The target is subunit H of an archaeal DNA-directed RNA polymerase.

Target sequence: MHILQPKHTKISEKDAEELLRKMNISKAQLPKILSTDVGLPEGCNIGDIIKIDRKSGVYFRVVV

Starting nanobody (both chains numbered sequentially): QVQLQESGGGLVQAGGSLRLSCAASGSTSRFSYEGWYRQAPGKLRELVAAIRGNGGTQYADSVKGRFTISRDNAKNTVYLQMNSLKAEDTAVYYCNAFRLRRGELTAYWGQGTQVTVSS

Predicted starting complex, target first:
């Protein structure tokens, strides 16, 4: 990963469930990231939630 | 650009009290979820208390009855009142906030403030 790109991390199923529960939302309400996105870590599957660390904050996407 | 700044940490004797503050700056007057987490050396970060946009609160079992989370919307600040402090409450305390806005879910973290409880 190029050092200037934000870090993308697949969060665990447990952490994903807790995130959705505490925010009272479903995966359908999250913004999407394509499974072909070059920033994704290896081993990502459709439906995984990706944490993106940026200077402006930590963002969440669902792989589609 | 949102920034969270914790304050109010320090050294206190067991049985004592501290009040932590988390002031938010930037164009972010509306968080959906705000909370306090703590991490002691060699342990995982754990939730201490949280407050939702609708006012609902949640507490870790270990702090129920001793800690109170509250929000002052005018100051854009969340407080953690910590009473009857114990040695096991010693940790770095982190402020955390989530915002859901225009379909975007974003999380923010402060840099932490140390709380040390002496016996």
């Amino acid at each position: 990963m190029h050092i200037l790109q934000p870090k993308h991390t697949k969060i665990s199923e447990k952490d994903a469930e807790e995130l959705l529960r505490k925010m009272n939302i479903s995966k359908a309400q999250l913004p999407k990231i394509l499974s072909t996105d070059v920033g994704l870590p290896e081993g990502c599957n459709i439906g995984d939630i990706i944490k993106i660390d940026r200077k402006s904050g930590v963002y969440f996407r669902v792989v589609v | 650009q949102v920034q969270l700044q914790e304050s109010g940490g320090g050294l206190v004797q067991a049985g004592g009290s501290l009040r932590l503050s988390c002031a938010a700056s930037g164009s972010t007057s509306r968080f959906s979820y705000e909370g306090w987490y703590r991490q002691a050396p060699g342990k995982l970060r754990e939730l201490v208390a949280a407050i939702r946009g609708n006012g609902g609160t949640q507490y870790a079992d270990s702090v129920k009855g001793r800690f109170t989370i509250s929000r002052d919307n005018a100051k854009n600040t969340v407080y953690l009142q910590m009473n009857s402090l114990k040695a096991e409450d010693t940790a770095v305390y982190y402020c955390n906030a989530f915002r859901l806005r225009r379909g975007e879910l974003t999380a923010y973290w402060g840099q932490g403030t140390q709380v040390t409880v002496s016996s």

All structures and effects of sequence changes described here were predicted computationally, and none was measured.

## Candidate 1: Q58E and T106A

Placed in the starting design, Q58E and T106A shifted predicted binding favorably. In CDR2, Q58 had no steady contact, whereas E58 formed a salt bridge with target R21, plausibly offsetting the like charge of binder R52 nearby. In CDR3, the smaller A106 kept target Y59 but lost G57. Binder L105 traded target L30 for P31, and binder E104 lost its salt bridge to target R61. Both changes were carried forward.

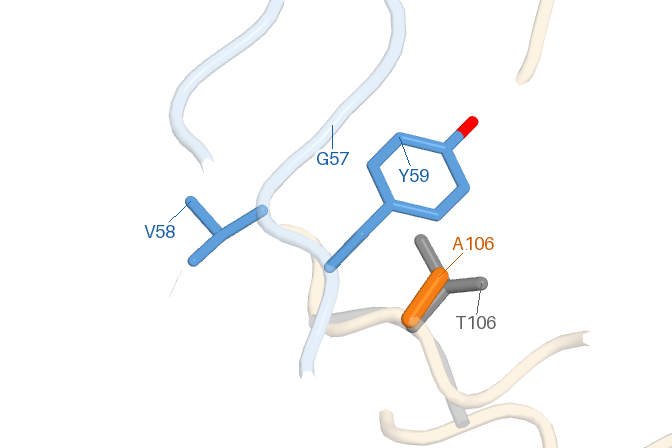
T106A beside target G57, V58 and Y59, with the old side chain gray, the new one orange and target residues blue. In every panel, a dashed line is a polar contact in that particular model; a bond that most other predictions lack is treated as absent in the text.

## Candidate 2: Y33Q and L105I

It seemed that Y33Q with L105I left predicted affinity far lower than in the best design so far. The variant could not be placed reliably on the target. Y33 in CDR1 had lain against target K22, while L105 in CDR3 had nestled among target L19, M23, P31 and F60. Losing the aromatic ring or branching closer to the backbone could each have spoiled the fit. Neither change was kept.

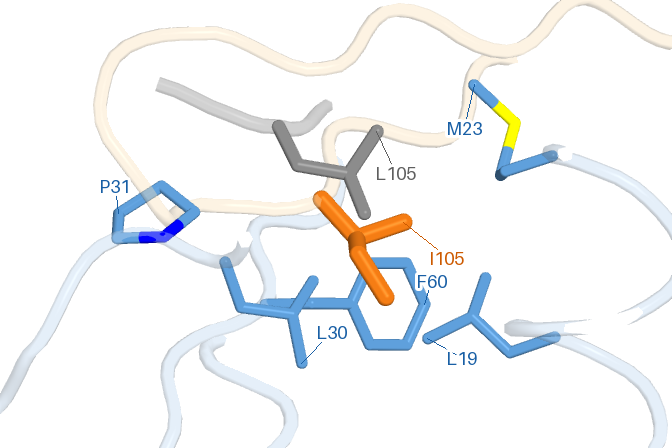
L105I laid onto the earlier pose, with target L19, M23, L30, P31 and F60.

## Candidate 3: S32T and L105F

Judged against the best design so far, the S32T/L105F variant had a looser predicted hold. In CDR1, T32 rested on target M23, which serine had only grazed. F105 retained leucine's contacts, including the backbone hydrogen bond to target F60, and also reached target I25 and L30. These added contacts did not explain the decline, and the pair was dropped.

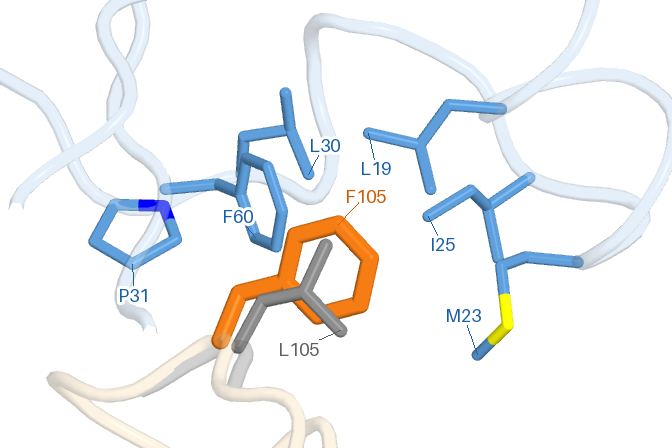
L105F among target L19, M23, I25, L30, P31 and F60.

## Candidate 4: Y33S and F98Y

With Y33S and F98Y, the prediction was a much looser binder, and both were discarded. No dependable pose emerged. F98 in CDR3 had covered target L19, K22, M23 and F60, and tyrosine brought a hydroxyl to this largely nonpolar spot. Serine at binder position 33 removed the ring that had supported the hydrocarbon stem of target K22.

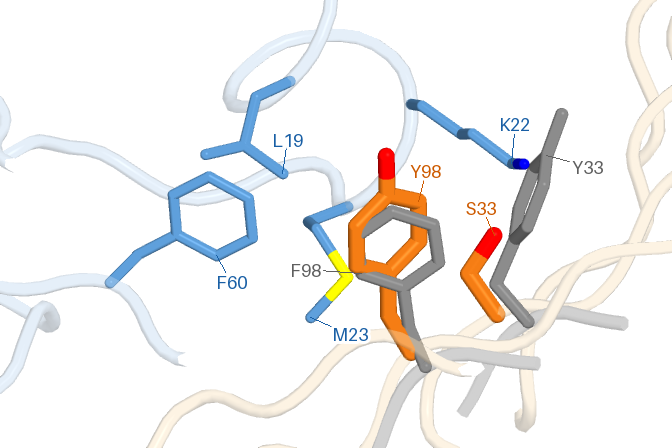
F98Y and Y33S with target L19, K22, M23 and F60.

## Candidate 5: L100Q and L105A

Next came L100Q with L105A, which greatly diminished predicted binding. The model found no convincing arrangement. L100 in CDR3 had only brushed target M23, I25 and Q29, whereas binder L105 had sat within the hydrophobic patch. Cutting the latter to a methyl group looked the likelier cause, though the changes were not separated. Neither was retained.

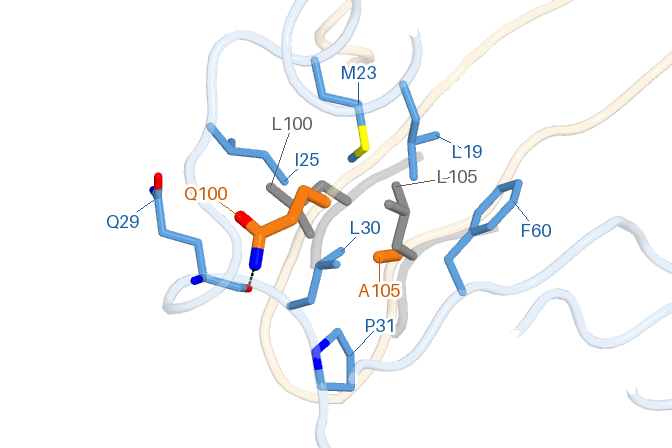
L105A and L100Q near target L19, M23, I25, Q29, L30, P31 and F60.

## Candidate 6: S32N and F98Y

S32N and F98Y together made predicted binding stronger, giving a new best design so far. N32 settled against target M23. Y98 kept target L19, K22 and M23, gave up F60, and hydrogen bonded to K22, whose amino group suits a hydroxyl partner. Binder L100 also gained target I25. Since tyrosine was tolerated here, Y33S became the main suspect in candidate 4.

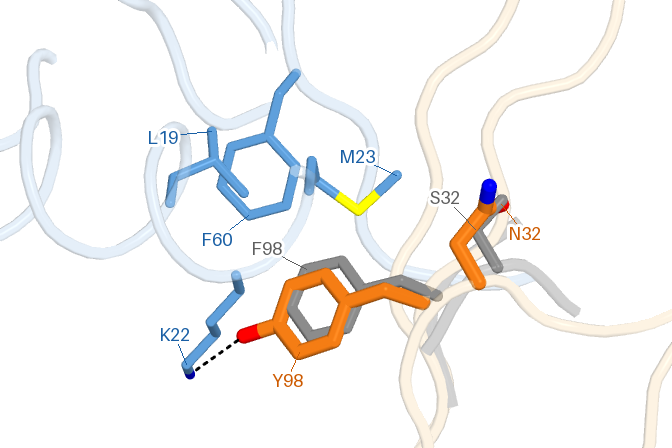
F98Y and S32N with target L19, K22, M23 and F60.

## Candidate 7: L100R and A107E

Added to the best design so far, L100R and A107E shifted predicted binding unfavorably. R100 kept target I25 but exchanged P31 for M23, putting a charged residue beside nonpolar ones, which may have been costly. E107 in CDR3 preserved the backbone hydrogen bond to target V58 and leaned on F60, but formed no salt bridge. The pair was set aside.

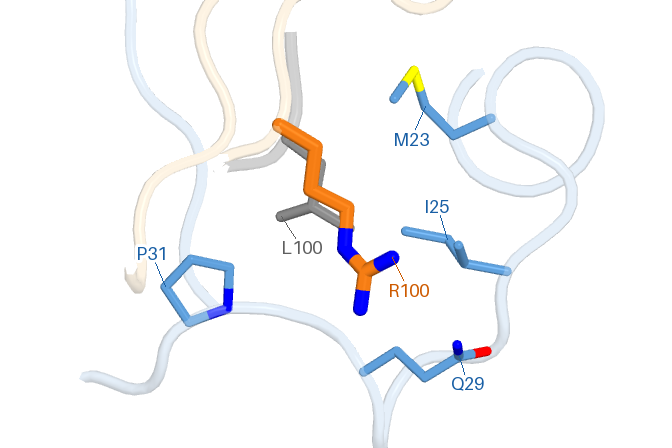
L100R near target M23, I25, Q29 and P31.

## Candidate 8: L105A and A106H

L105A with A106H appeared to leave predicted affinity much lower, so neither went forward. The complex had no reliable geometry. Histidine added bulk where binder A106 had met target Y59, and alanine again stripped away the leucine that contacted target L19, M23, P31 and F60. A repeat of this outcome with a different partner strengthened the case against L105A.

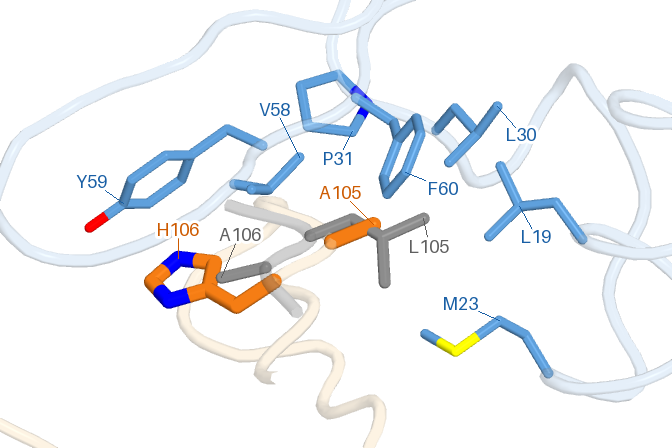
L105A and A106H with target L19, M23, L30, P31, V58, Y59 and F60.

## Candidate 9: A106M and Y108R

The predicted hold of the A106M/Y108R variant was neither firmer nor looser than that of the best design so far. M106 lay on target Y59, as alanine had. At the end of CDR3, R108 kept tyrosine's contacts with target S56 and G57 and added hydrogen bonds to the backbone of K55 and S56. Such exposed bonds compete with water, perhaps explaining the lack of gain. The changes were not adopted.

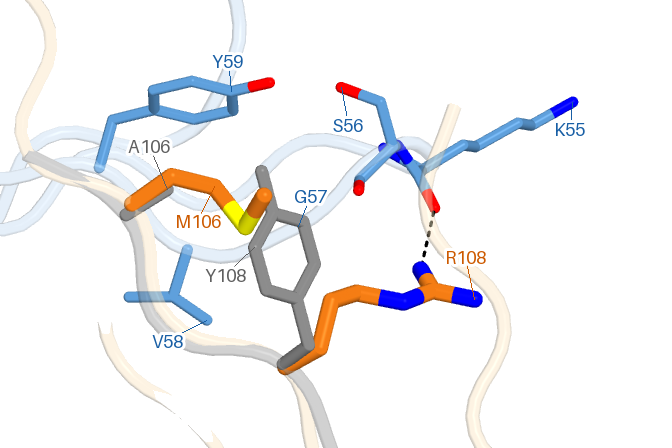
Y108R and A106M along target K55, S56, G57, V58 and Y59.

## Candidate 10: R52E and L105Y

The combination of R52E and L105Y was expected to bind far more loosely. It yielded no trustworthy pose and was dropped. R52 in CDR2 had hydrogen bonded to the backbone of target R21 and K22. Glutamate removed the like charge beside R21, but it cannot donate hydrogen bonds to backbone carbonyls. Tyrosine at binder position 105 also brought bulk and polarity to the hydrophobic patch.

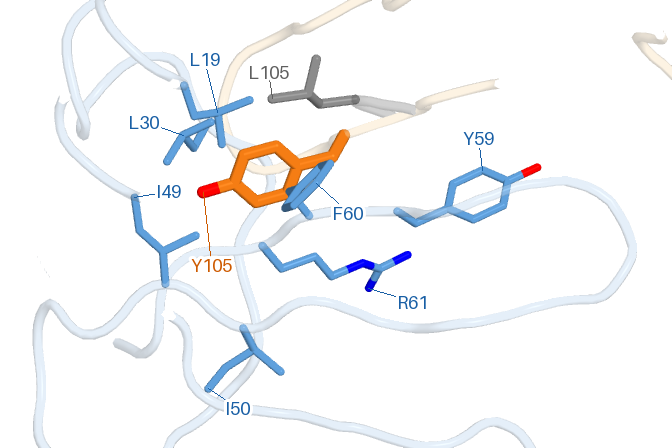
L105Y laid onto the earlier pose, with target L19, L30, I49, I50, Y59, F60 and R61.

## Candidate 11: Y98F and L105Y

Here Y98F was paired with L105Y, and predicted binding was sharply diminished. Again the binder could not be positioned with confidence. Y98F removed the hydroxyl that had bonded to target K22, but phenylalanine had supported a stable pose earlier. That pointed toward L105Y, which may have fitted poorly between target L19, M23 and F60. Both were rejected.

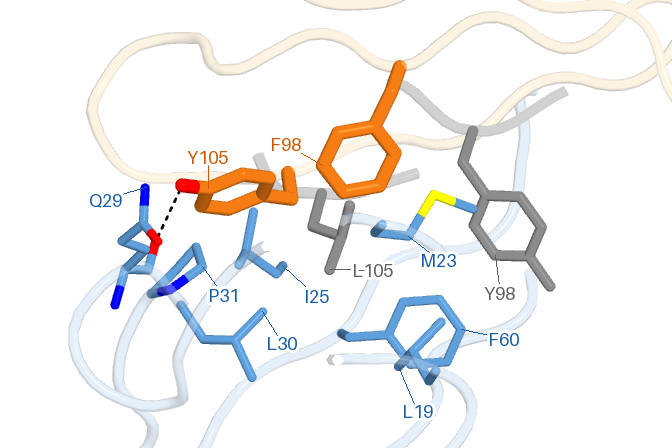
L105Y and Y98F near target L19, M23, I25, Q29, L30, P31 and F60.

## Candidate 12: L100V and A107I

L100V and A107I made predicted binding much weaker and were not kept. No credible pose remained. Binder L100 had reached target I25 and P31, and binder A107 had paired with the backbone of target V58. Valine may have been too short, or the branched isoleucine may have crowded that pairing.

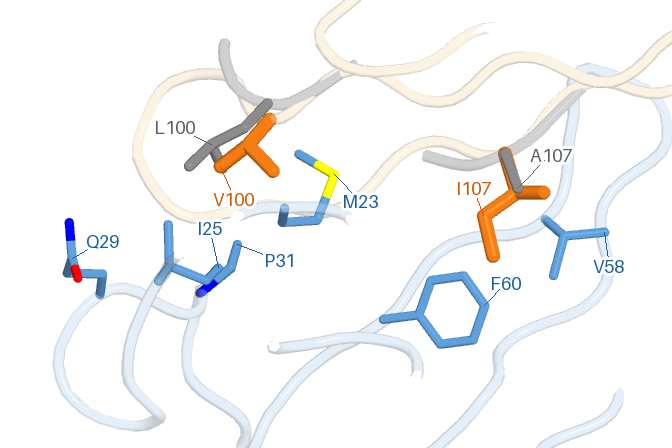
A107I and L100V laid onto the earlier pose, with target M23, I25, Q29, P31, V58 and F60.

## Candidate 13: Y98L and A107E

Introduced into the best design so far, Y98L and A107E moved predicted binding in a favorable direction, and both were carried forward. L98 kept target L19, K22 and M23 but lost the hydrogen bond to K22. E107 formed a salt bridge with that lysine, touched target F60 and held the backbone bond to V58.

Binder N96 also bonded to target K22 and binder E104 gained a salt bridge to target R54, while binder L100 and Y108 lost target I25 and G57, respectively. E107 had made no salt bridge alongside Y98 in candidate 7, so the smaller leucine may have opened its route to the lysine.

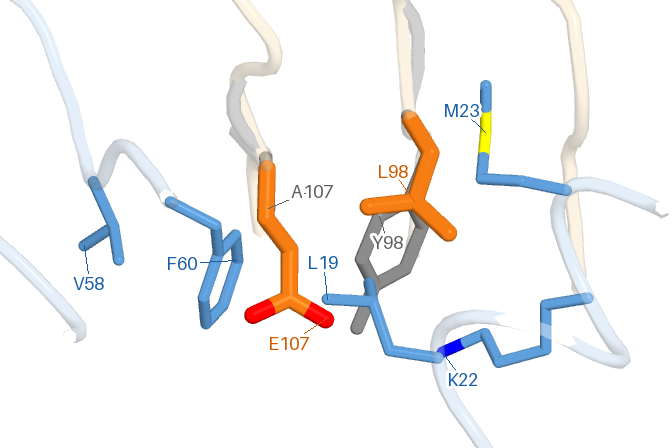
Y98L and A107E with target L19, K22, M23, V58 and F60.

## Candidate 14: L98F and E107D

It seemed that L98F with E107D left predicted affinity far lower. The pose became uncertain, and the pair was discarded. Phenylalanine put a ring back beside target L19, K22 and M23, while aspartate kept the charge on a shorter arm. Either crowding or insufficient reach could have broken the salt bridge to target K22.

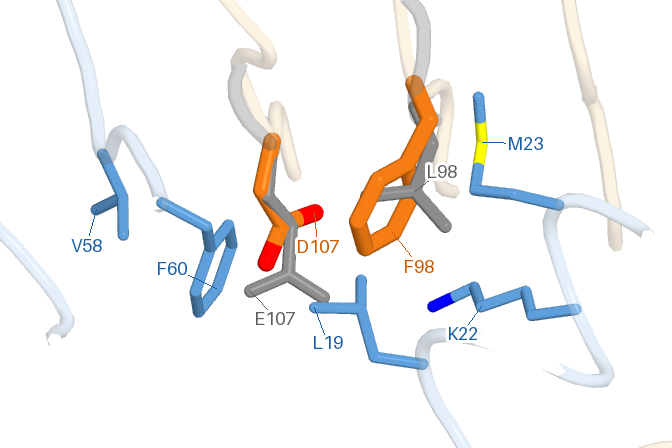
L98F and E107D with target L19, K22, M23, V58 and F60.

## Candidate 15: R52Q and A106Y

Compared with the best design so far, the R52Q/A106Y variant had a far looser predicted hold. Q52 kept the hydrogen bond to the backbone of target K22 but lost that to R21. Y106 lay on target Y59, while binder E104 lost both Y59 and its salt bridge to target R54, suggesting that the new ring displaced it. Neither change was retained.

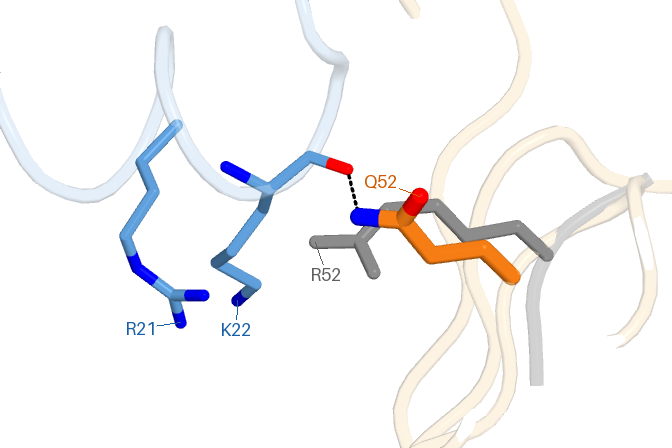
R52Q beside target R21 and K22.

## Candidate 16: Y33L and E107D

For Y33L with E107D, the forecast was a much looser binder, so both were dropped. The model settled on no reliable pose. Both original residues had engaged target K22, Y33 through its ring and E107 through its charge. Keeping only their general character, hydrophobic and acidic, was apparently not enough.

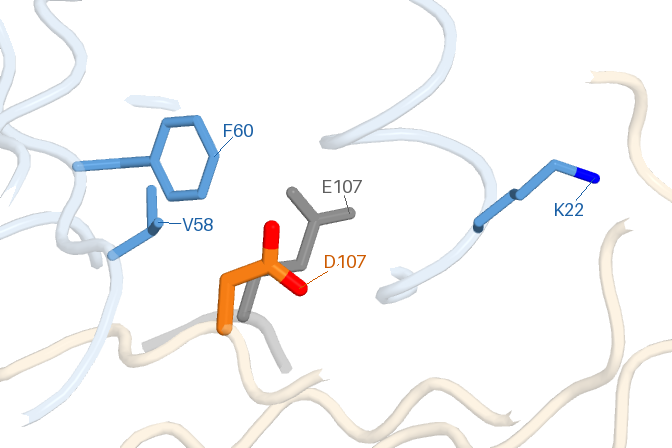
E107D near target K22, V58 and F60.

## Candidate 17: R52E and E104D

R52E was then combined with E104D, and predicted binding fell steeply. E52 formed a salt bridge with target R21 but lost arginine's hydrogen bonds to the target backbone. In CDR3, D104 still touched target Y59 but no longer bridged to R54 or R61, probably for lack of length. The new charge pair evidently did not compensate, and neither change was kept.

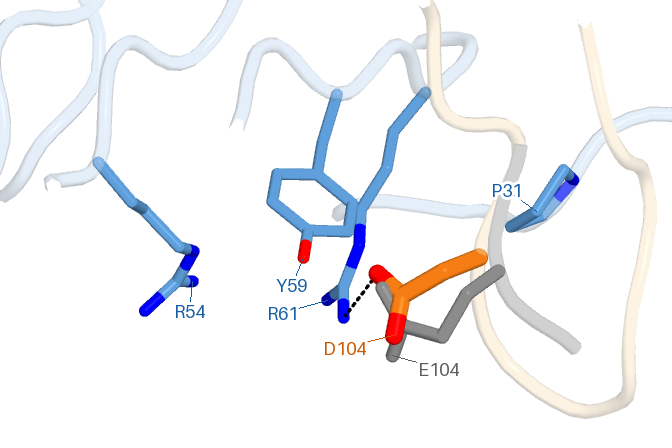
E104D near target P31, R54, Y59 and R61.

## Candidate 18: L100V and G103Y

L100V and G103Y made predicted binding far weaker and were left behind. No dependable complex was obtained. Binder L100 had rested on target P31, which G103 in CDR3 had only skimmed. Glycine permits backbone angles that tyrosine disfavors, so the loop may have been distorted, although L100V had also featured in an earlier large loss.

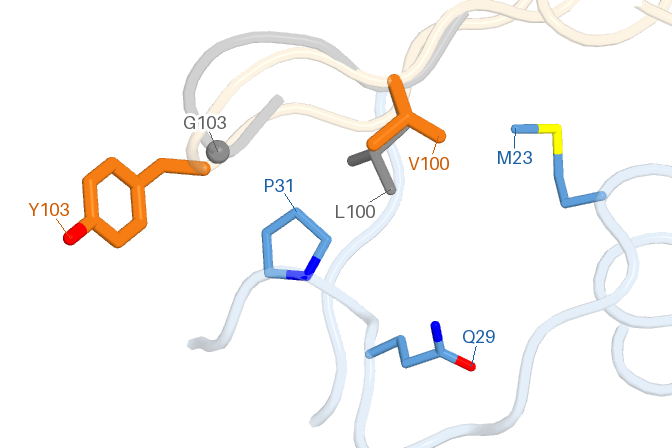
L100V and G103Y near target M23, Q29 and P31.

## Candidate 19: E104F and E107D

Placed in the best design so far, E104F and E107D shifted predicted binding unfavorably. F104 lay against target G57 and Y59 but could not form salt bridges with R54 and R61, and D107 had no steady contact. The binder moved, gaining contacts around target M23 and N24 while its Y37 and R52 lost their hydrogen bonds to target K22. The acidic anchors had probably helped set its orientation. The pair was not adopted.

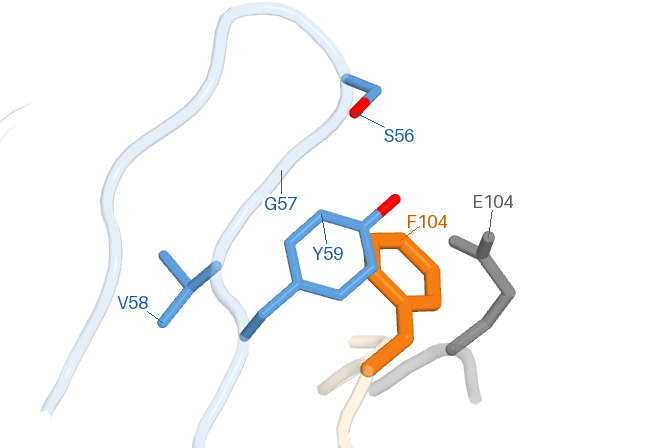
E104F with target S56, G57, V58 and Y59, the old binder laid onto the new pose.

## The final design and what the target wants

Candidate 13 was the best overall, carrying S32N, Q58E, F98L, T106A and A107E relative to the start. Its predicted binding was far better than the starting design's, with a confidently modelled interface.

Final sequence: QVQLQESGGGLVQAGGSLRLSCAASGSTSRFNYEGWYRQAPGKLRELVAAIRGNGGTEYADSVKGRFTISRDNAKNTVYLQMNSLKAEDTAVYYCNALRLRRGELAEYWGQGTQVTVSS

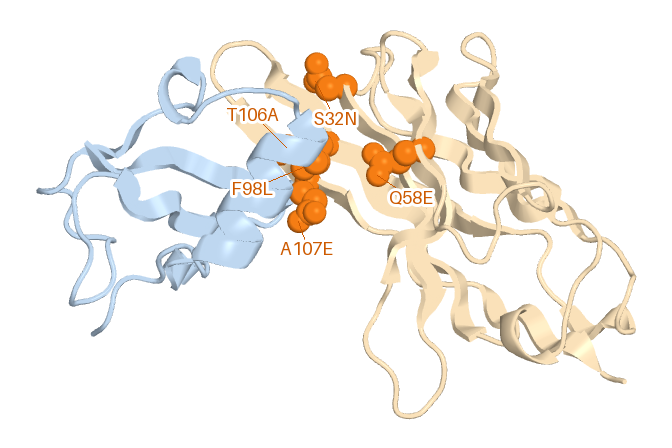
The final complex, with the target pale blue, the binder pale orange and side chains that differ from the start as orange spheres.

Changes always came in pairs, so individual preferences remained inferences. The predictions favored covering the target's hydrophobic patch of L19, M23, P31 and F60 with leucines at binder positions 98, 100 and 105. Position 98 also tolerated aromatic rings, but every candidate that replaced L105 or L100 fared worse. Binder residues 105 and 107 also paired with the backbone of target F60 and V58.

Around target K22, the predictions favored the ring of binder Y33, hydrogen bonds from framework Y37 and CDR3 N96, and glutamate at 107 alongside L98. They also favored keeping binder R52 against the target backbone, E58 facing target R21, and E104 reaching target R54 and R61. Binder N32 suited target M23, and alanine at 106 sufficed against target Y59.

The predictions argued against shortening glutamates 104 and 107 to aspartate, replacing Y33 or R52, and putting rings at binder positions 103 to 106.